# Mutational analysis of a minibinder designed against an ester cyclase

The target is an ester cyclase from Acidimicrobiales.

Target sequence: MSSNDSDKIRLVEEHYQSFWHGNLDDFDQQLSPDFVDESAPPGARQGPLGVKEWAAVARSVFSPMAVTIDDAMVADNVVVVHARWRGRQVVEFMGRQPADGDITFGGIVVWQFGDDGRIARRTAFFDPQTAMKVVPA

Starting minibinder sequence: SLIEFIKEINEKLIELLENGGKNDPEKRKKFYEENMGIDSDDADEVKEEAKKKTKDPIKLIVYKYIVYEIE

The predicted pose of the binder on its target:
Amino acid sequence: MSSNDSDKIRLVEEHYQSFWHGNLDDFDQQLSPDFVDESAPPGARQGPLGVKEWAAVARSVFSPMAVTIDDAMVADNVVVVHARWRGRQVVEFMGRQPADGDITFGGIVVWQFGDDGRIARRTAFFDPQTAMKVVPA
Amino acid sequence: SLIEFIKEINEKLIELLENGGKNDPEKRKKFYEENMGIDSDDADEVKEEAKKKTKDPIKLIVYKYIVYEIE
């Protein structure tokens, strides 16, 4: 794995940290201006502004939330990660009520980088409601 | 393509989990055989066989995620 490959993985991890710690202004340097989220909710705005709007909503629903990258691989301008989320849903969201314990779920996320060295596209594969596990306290 | 590969196998994984596949060794065995080419219902055996036979590192990440979610 080259040092350029490691920089891409590091930027993905930094983006997750910025997202869940609420450092949303970091997105302007992490995401391309023409960023596309193929997995965005219906009606979500595209680009870094749309991600900032979603992050604000997500952090109000899931507090706290931690993301762990279990595995990552780089091929050309693409980073594929297996990531896991563990946190708490604190308000009702999309028909799902808060649980009595932590929620956890996993997924594969494909991050594509643009020529400017920023993240240009995200495609995520997971179903938190189907794959979610209740973690005993 | 890579995206289509991941999409198709993840949809099948979701269907398996929604239909009680975690608690059904026959369904797990069939899933691993049809989607990964591995004839086993045991998570440790499936992980070891995937490491041996899967040459594409990205496919290997996907297969390890699948075993993690089923078990």
């Amino acid at each position: 794995m080259s040092s350029n490959d490691s920089d891409k993985i590091r930027l993905v991890e930094e983006h997750y940290q910025s997202f869940w710690h609420g450092n949303l202004d970091d997105f302007d340097q992490q995401l391309s201006p023409d960023f596309v989220d193929e997995s965005a909710p219906p009606g979500a705005r595209q680009g870094p502004l749309g991600v900032k709007e979603w992050a604000a909503v997500a952090r109000s629903v899931f507090s706290p939330m931690a993301v762990t990258i279990d595995d990552a691989m780089v091929a050309d301008n693409v980073v594929v990660v297996h990531a896991r989320w563990r946190g708490r849903q604190v308000v009702e969201f999309m028909g799902r009520q808060p649980a009595d314990g932590d929620i956890t779920f996993g997924g594969i996320v494909v991050w594509q980088f643009g020529d400017d060295g920023r993240i240009a596209r995200r495609t995520a594969f997971f179903d938190p409601q189907t794959a979610m596990k209740v973690v005993p306290a | 393509s890579l995206i289509e590969f991941i999409k198709e196998i993840n949809e099948k994984l979701i269907e398996l989990l929604e239909n009680g596949g975690k608690n059904d060794p026959e369904k797990r065995k069939k899933f691993y055989e049809e989607n990964m080419g591995i004839d086993s219902d045991d998570a440790d055996e499936v992980k070891e066989e995937a490491k041996k036979k899967t040459k594409d590192p990205i496919k290997l990440i996907v297969y390890k995620y699948i075993v993690y979610e089923i078990e």

All structures and outcomes described here are computed predictions, not experimental measurements.

## 1. N10H

N10H is predicted to stabilize the complex. In helix 1 of the binder, Asn10 rests against target Phe125, whereas His10 also reaches Phe126. The imidazole ring offers a broader flat surface than an amide, which may suit these aromatic neighbours. The mutation is carried forward.

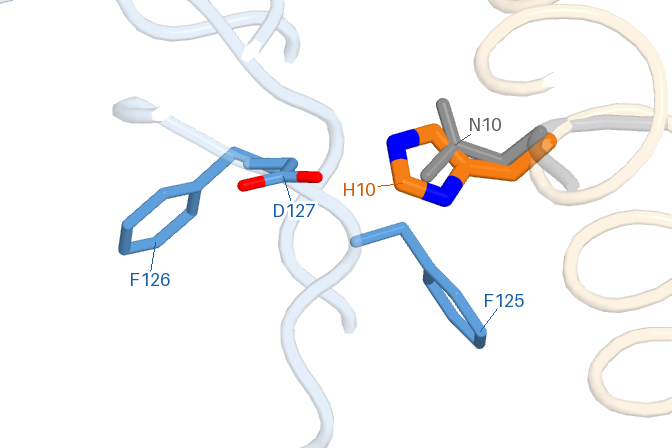
N10H with target Phe125, Phe126 and Asp127, showing the old side chain in gray, the new one in orange and the target residues in blue. Throughout, dashed lines are the polar contacts of just the one model drawn; some don't hold up in repeat predictions, and the text doesn't count them.

## 2. H10I

With H10I, predicted affinity decreases. Isoleucine keeps the contact with target Phe125 but misses Phe126. Along the same binder helix, Ile3 separates from target Thr123, and Ile14 from target Asp127 and Thr130. A branched aliphatic group apparently fits less well than the flat ring, and His10 stays.

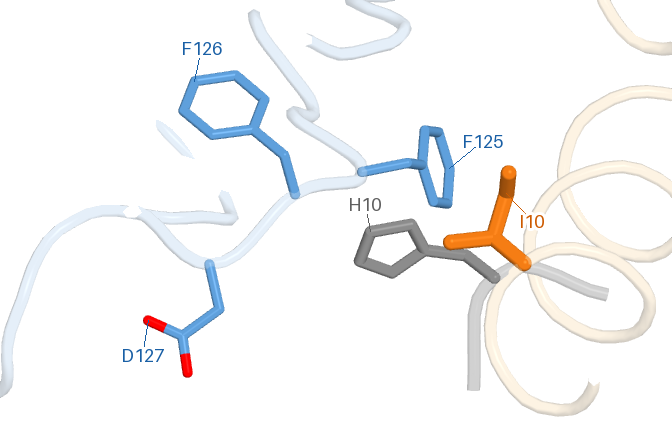
H10I beside target Phe125, Phe126 and Asp127.

## 3. K7R

K7R leaves predicted affinity essentially unchanged and is not adopted. Both side chains lie against target Phe125 from helix 1, and the guanidinium group finds no new partner. Binder Glu18 loses its packing against target Thr130 without evident cost.

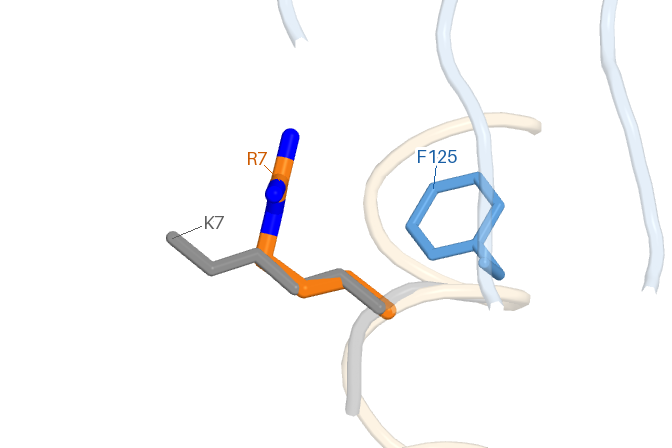
K7R beside target Phe125.

## 4. I3V, E18R and Y68E

Together, I3V, E18R and Y68E are predicted to boost binding. In helix 1, binder Glu18 sits near the similarly charged target Asp127; Arg18 replaces this repulsion with a salt bridge and also hydrogen bonds to target Thr130. The shorter Val3 only grazes target Val110, Thr123 and Phe125, which Ile3 contacts more fully.

In helix 4, Glu68 gives up the tyrosine's packing against target His82 and Arg84 and brings a negative charge near target Asp70. However, binder Glu69 now pairs with Arg84, and binder Tyr65 reaches target Gly106. The new salt bridges may outweigh the lost packing, but no single mutation can be credited. All three enter the best design so far.

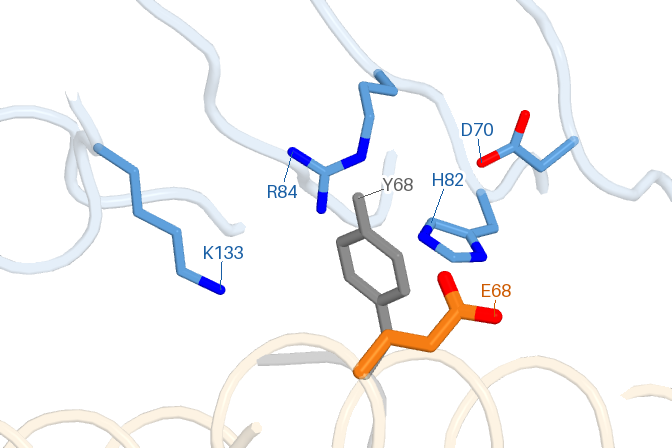
Y68E with target Asp70, His82, Arg84 and Lys133.

## 5. I6Y

I6Y is expected to reduce affinity sharply, so Ile6 is retained. Like isoleucine, tyrosine at this helix 1 position meets target Ile108 and Phe125, while binder Arg18 loses its hydrogen bond to target Thr130. These contacts do little to explain so large an effect. The bulky ring and its hydroxyl may fit poorly against this nonpolar surface.

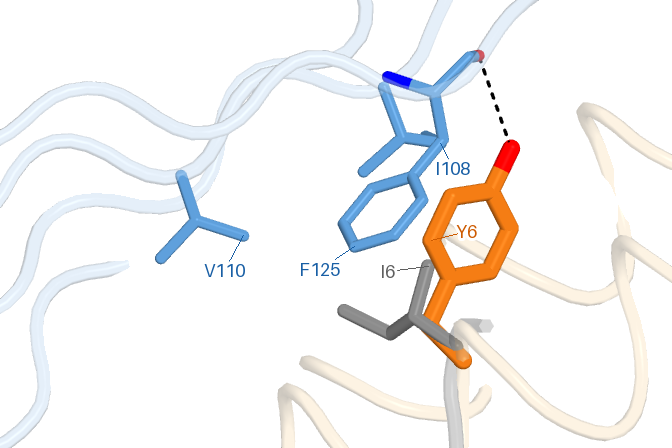
I6Y among target Ile108, Val110 and Phe125.

## 6. I6V

Predicted affinity holds steady with I6V. Valine preserves the contacts with target Ile108 and Phe125, and binder Leu2 settles against target Val80. The site thus seems to accept a slightly smaller aliphatic residue more readily than a large aromatic one. With nothing gained, Ile6 remains.

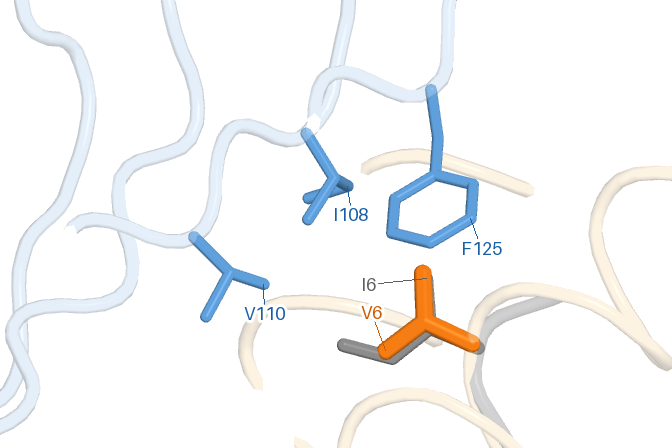
I6V among target Ile108, Val110 and Phe125.

## 7. I6V, H10R and V62M

The combination of I6V, H10R and V62M is predicted to destabilize the complex severely, and is discarded. Beforehand, binder Ile6 and His10 cover target Ile108, Phe125 and Phe126, while Val62 in helix 4 just brushes Ile108. The mutant cannot be placed reliably on the target, so its contacts are unknown. Because I6V alone is tolerated, the cause probably involves H10R, V62M or an interplay among the mutations.

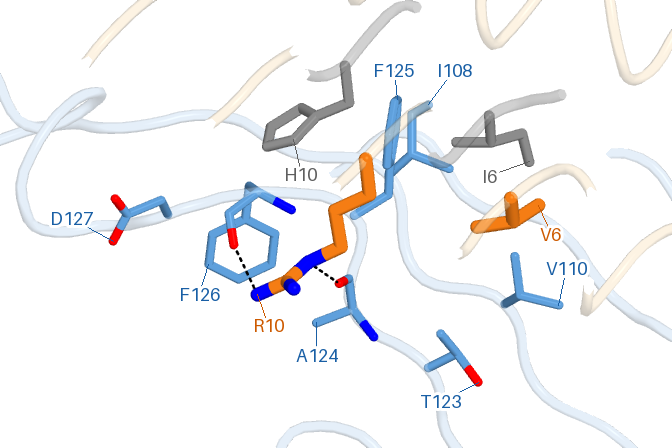
H10R and I6V with target Ile108, Val110 and the stretch from Thr123 to Asp127.

## 8. R18L

R18L has no appreciable effect on predicted binding. Leucine forfeits the salt bridge to target Asp127 and the hydrogen bond to target Thr130, keeping only a faint contact with the threonine. These polar interactions therefore appear dispensable. If position 18 contributes in step 4, it may do so mainly by shedding a negative charge, which leucine also lacks. Arg18 is kept.

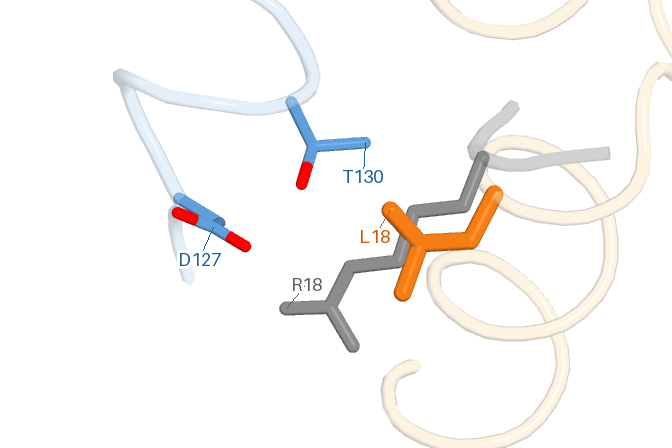
R18L near target Asp127 and Thr130.

## 9. L2G

L2G is predicted to diminish binding and is rejected. Binder Leu2, at the start of helix 1, makes only glancing contact with target Val78 and Val80, and glycine makes none that persists. Binder Ile58 in helix 4 also leaves Val80. The leucine may therefore support neighbouring side chains, and the flexibility of glycine could loosen the helix.

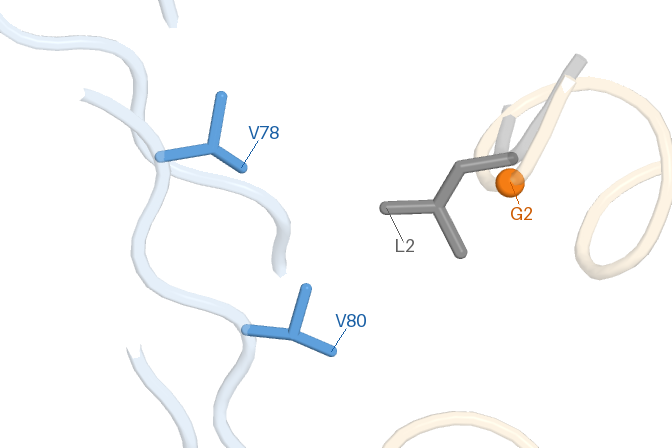
L2G near target Val78 and Val80.

## 10. H10N

Predicted affinity decreases when H10N restores the starting residue. Asn10 touches target Phe125 but not Phe126, and binder Ile14 and Arg18 no longer pack against target Thr130. The result mirrors step 1, showing that the preference for histidine survives the mutations of step 4. His10 is retained.

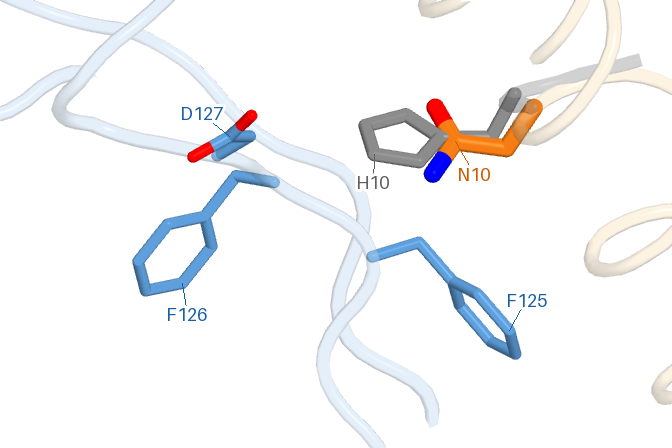
H10N beside target Phe125, Phe126 and Asp127.

## 11. K64F, E68D and E69Y

K64F, E68D and E69Y, all in helix 4, are jointly expected to reduce affinity greatly. Phe64 abandons the lysine's salt bridge to target Asp71 and finds no lasting partner. Asp68 only skims target His82, Arg84 and Lys133. Tyr69 exchanges the salt bridge to target Arg84 for packing against Thr130 and Ala131, with hydrogen bonds to Thr130 and the backbone of Asp127 and Ala131.

Meanwhile, binder Ile14 and Arg18 lose hold of Thr130, so the tyrosine may be competing with helix 1 for that surface. The broken salt bridges are another plausible cause, although the effects cannot be separated. None of the mutations is kept.

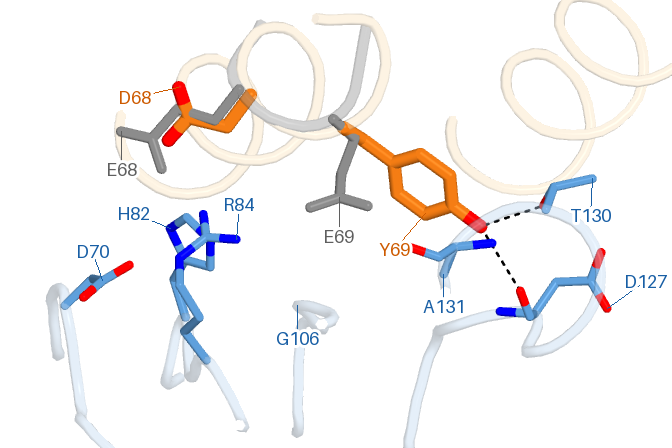
E69Y and E68D with target Asp70, His82, Arg84, Gly106, Asp127, Thr130 and Ala131.

## 12. V3W, H10Y and L17S

Combining V3W, H10Y and L17S in helix 1 causes a large decrease in predicted affinity, and the set is dropped. Trp3 lies against target Val78, Val110 and Thr123, engaging the surface more than valine does. Tyr10 keeps target Phe125 and Phe126 and hydrogen bonds to the Asp127 backbone, while Ser17 loses the leucine's slight contact with target Thr130.

Binder Leu2 gains target Val80, and binder Tyr65 hydrogen bonds to the Phe125 backbone. In contrast, binder Ile14 leaves Asp127 and Thr130, and Arg18 loses its salt bridge. The larger rings may shift the helix, but the responsible mutation is not isolated.

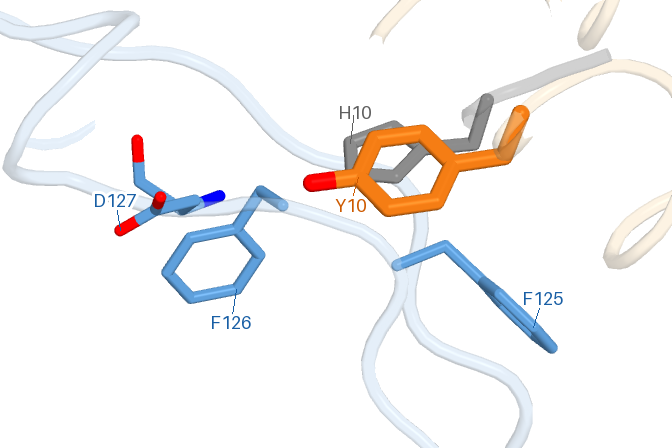
H10Y beside target Phe125, Phe126 and Asp127.

## 13. L17F

L17F is predicted to destabilize the complex. Phe17 presses against target Thr130, which the leucine scarcely reaches, while binder Arg18 loses both its hydrogen bond and its packing there. Since step 8 suggests that those interactions are expendable, a poor fit of the ring itself may be responsible. Leu17 stays.

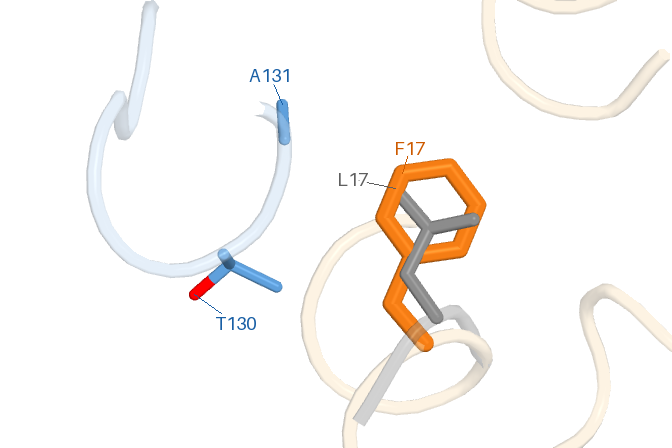
L17F near target Thr130 and Ala131.

## 14. K22R

K22R is expected to enhance affinity. Lys22, in the binder loop after helix 1, lies near the positive charge of target Lys133. Arginine shares that drawback, but it also packs against target Ala131 and Lys133 and hydrogen bonds to the Ala131 backbone. In addition, binder Leu17 meets Ala131, and binder Glu69 contacts target Gly106 and hydrogen bonds to its backbone.

The longer reach and broad hydrogen-bonding group of arginine probably help secure this edge of the interface. Arg22 joins the best design so far.

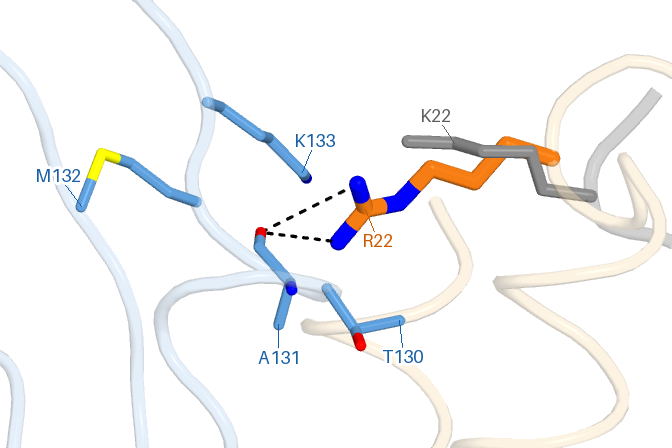
K22R with target Thr130, Ala131, Met132 and Lys133.

## 15. Y65F

Y65F is neutral for predicted binding, and Tyr65 is retained. From helix 4, either ring covers target His82, Gly106, Gly107 and Ile108. The glycines have no side chains and so leave room for a flat ring against the strand, while the tyrosine hydroxyl appears to add little.

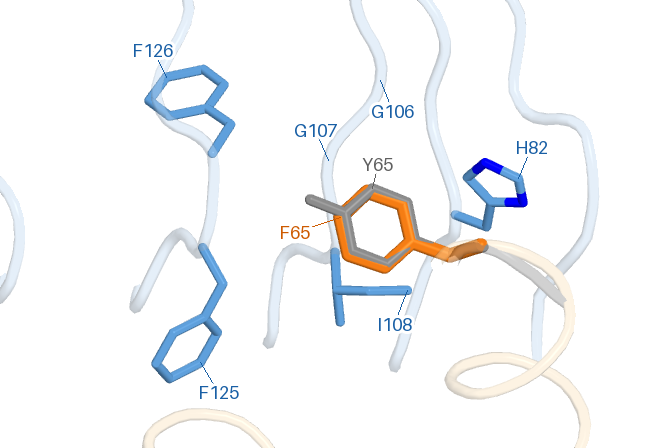
Y65F with target His82, Gly106, Gly107, Ile108, Phe125 and Phe126.

## 16. I58L

With I58L, the predicted stability of the complex is about the same. Both isomers contact target Met73 and Val80 from helix 4. Binder Pro57 leaves Met73, while binder Leu2 gains target Val80 and Val110. This hydrophobic patch seems to accommodate either shape, and Ile58 remains.

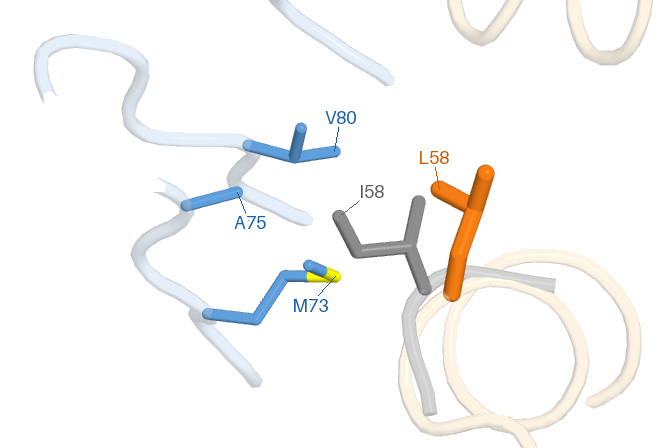
I58L near target Met73, Ala75 and Val80.

## 17. H10L

H10L is predicted to diminish binding and is not kept. Leucine retains target Phe125 but trades Phe126 for Ile108. Binder Ile6 moves from Ile108 to target Val80 and Val110, binder Leu17 shifts from target Ala131 to Thr130, and binder Ile14 leaves Thr130. As with isoleucine, an aliphatic side chain apparently cannot seat helix 1 as histidine does.

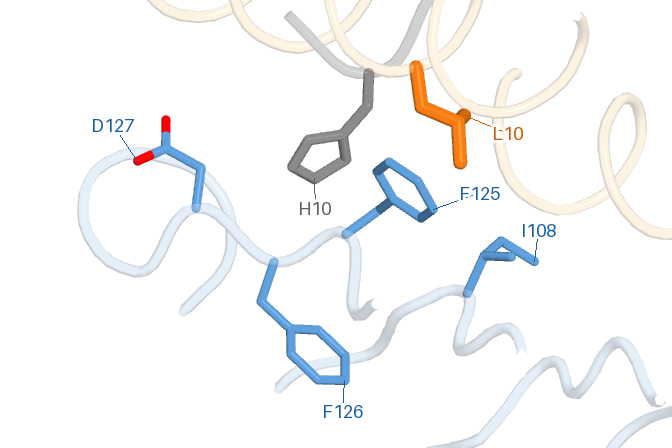
H10L with target Ile108, Phe125, Phe126 and Asp127.

## 18. Y65R

Predicted affinity decreases markedly with Y65R, so Tyr65 stays. Arginine still touches target His82, Gly106 and Ile108 and adds a hydrogen bond to the Gly106 backbone, but it misses Gly107. Binder Leu17 and Arg22 shift from target Ala131 toward Thr130, binder Glu69 meets Ala131, and binder Arg18 loses its hydrogen bond to Thr130. Given that phenylalanine is tolerated, the likely cost is replacing an aromatic ring with a flexible, charged group on a largely nonpolar surface.

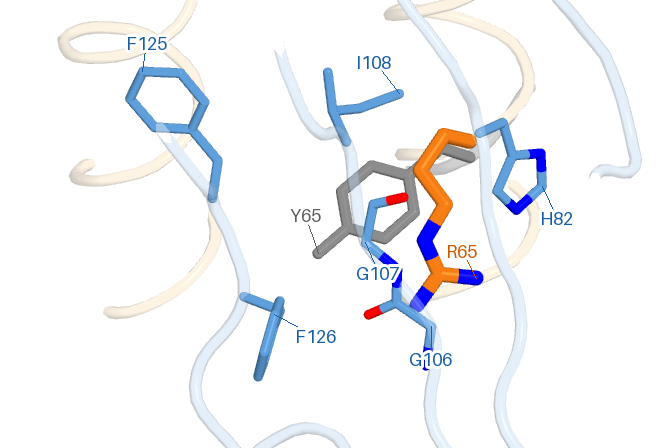
Y65R with target His82, Gly106, Gly107, Ile108, Phe125 and Phe126.

## Best design and preferences of the target

The best design overall emerges from step 14 and carries I3V, N10H, E18R, K22R and Y68E. Its interface is modelled with confidence, and its predicted affinity is far higher than that of the starting design.

Final minibinder sequence: SLVEFIKEIHEKLIELLRNGGRNDPEKRKKFYEENMGIDSDDADEVKEEAKKKTKDPIKLIVYKYIVEEIE

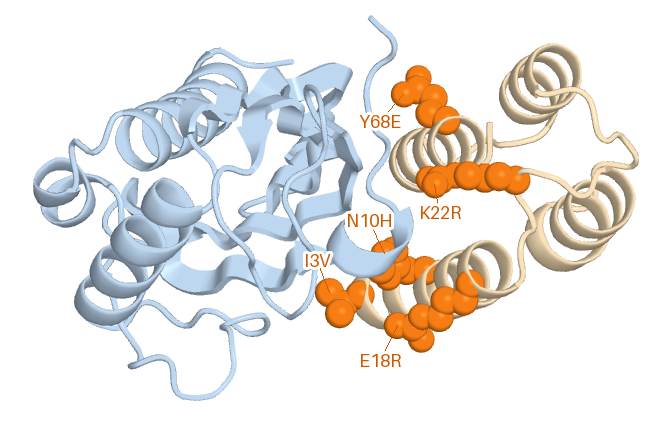
The final complex, with the target in pale blue, the binder in pale orange and side chains that differ from the start as orange spheres.

The predictions favor a binder that covers the target's strands with helices 1 and 4. In helix 1, position 6 suits isoleucine or valine against target Ile108 and Phe125, and position 7 accepts lysine or arginine. At position 10, histidine spans target Phe125 and Phe126 and is preferred to asparagine, isoleucine and leucine. Binder Ile14 and Leu17 extend the interface to target Asp127, Thr130 and Ala131. Position 18 tolerates arginine or leucine, while loop position 22 favors arginine, which reaches the Ala131 backbone.

In helix 4, the predictions favor an aromatic ring at position 65, over target His82 and Gly106 to Ile108. Isoleucine or leucine suits position 58, which joins binder Pro57 and Ile61 around target Met73. The salt bridges from binder Lys64 to target Asp71 and from binder Glu69 to target Arg84 seem worth preserving, although neither is tested alone.

The predictions disfavor glycine at binder position 2, tyrosine at 6, phenylalanine at 17 and arginine at 65. They also caution against adding bulk simply to gain local contacts, which here often coincides with the loss of existing ones around target Thr130.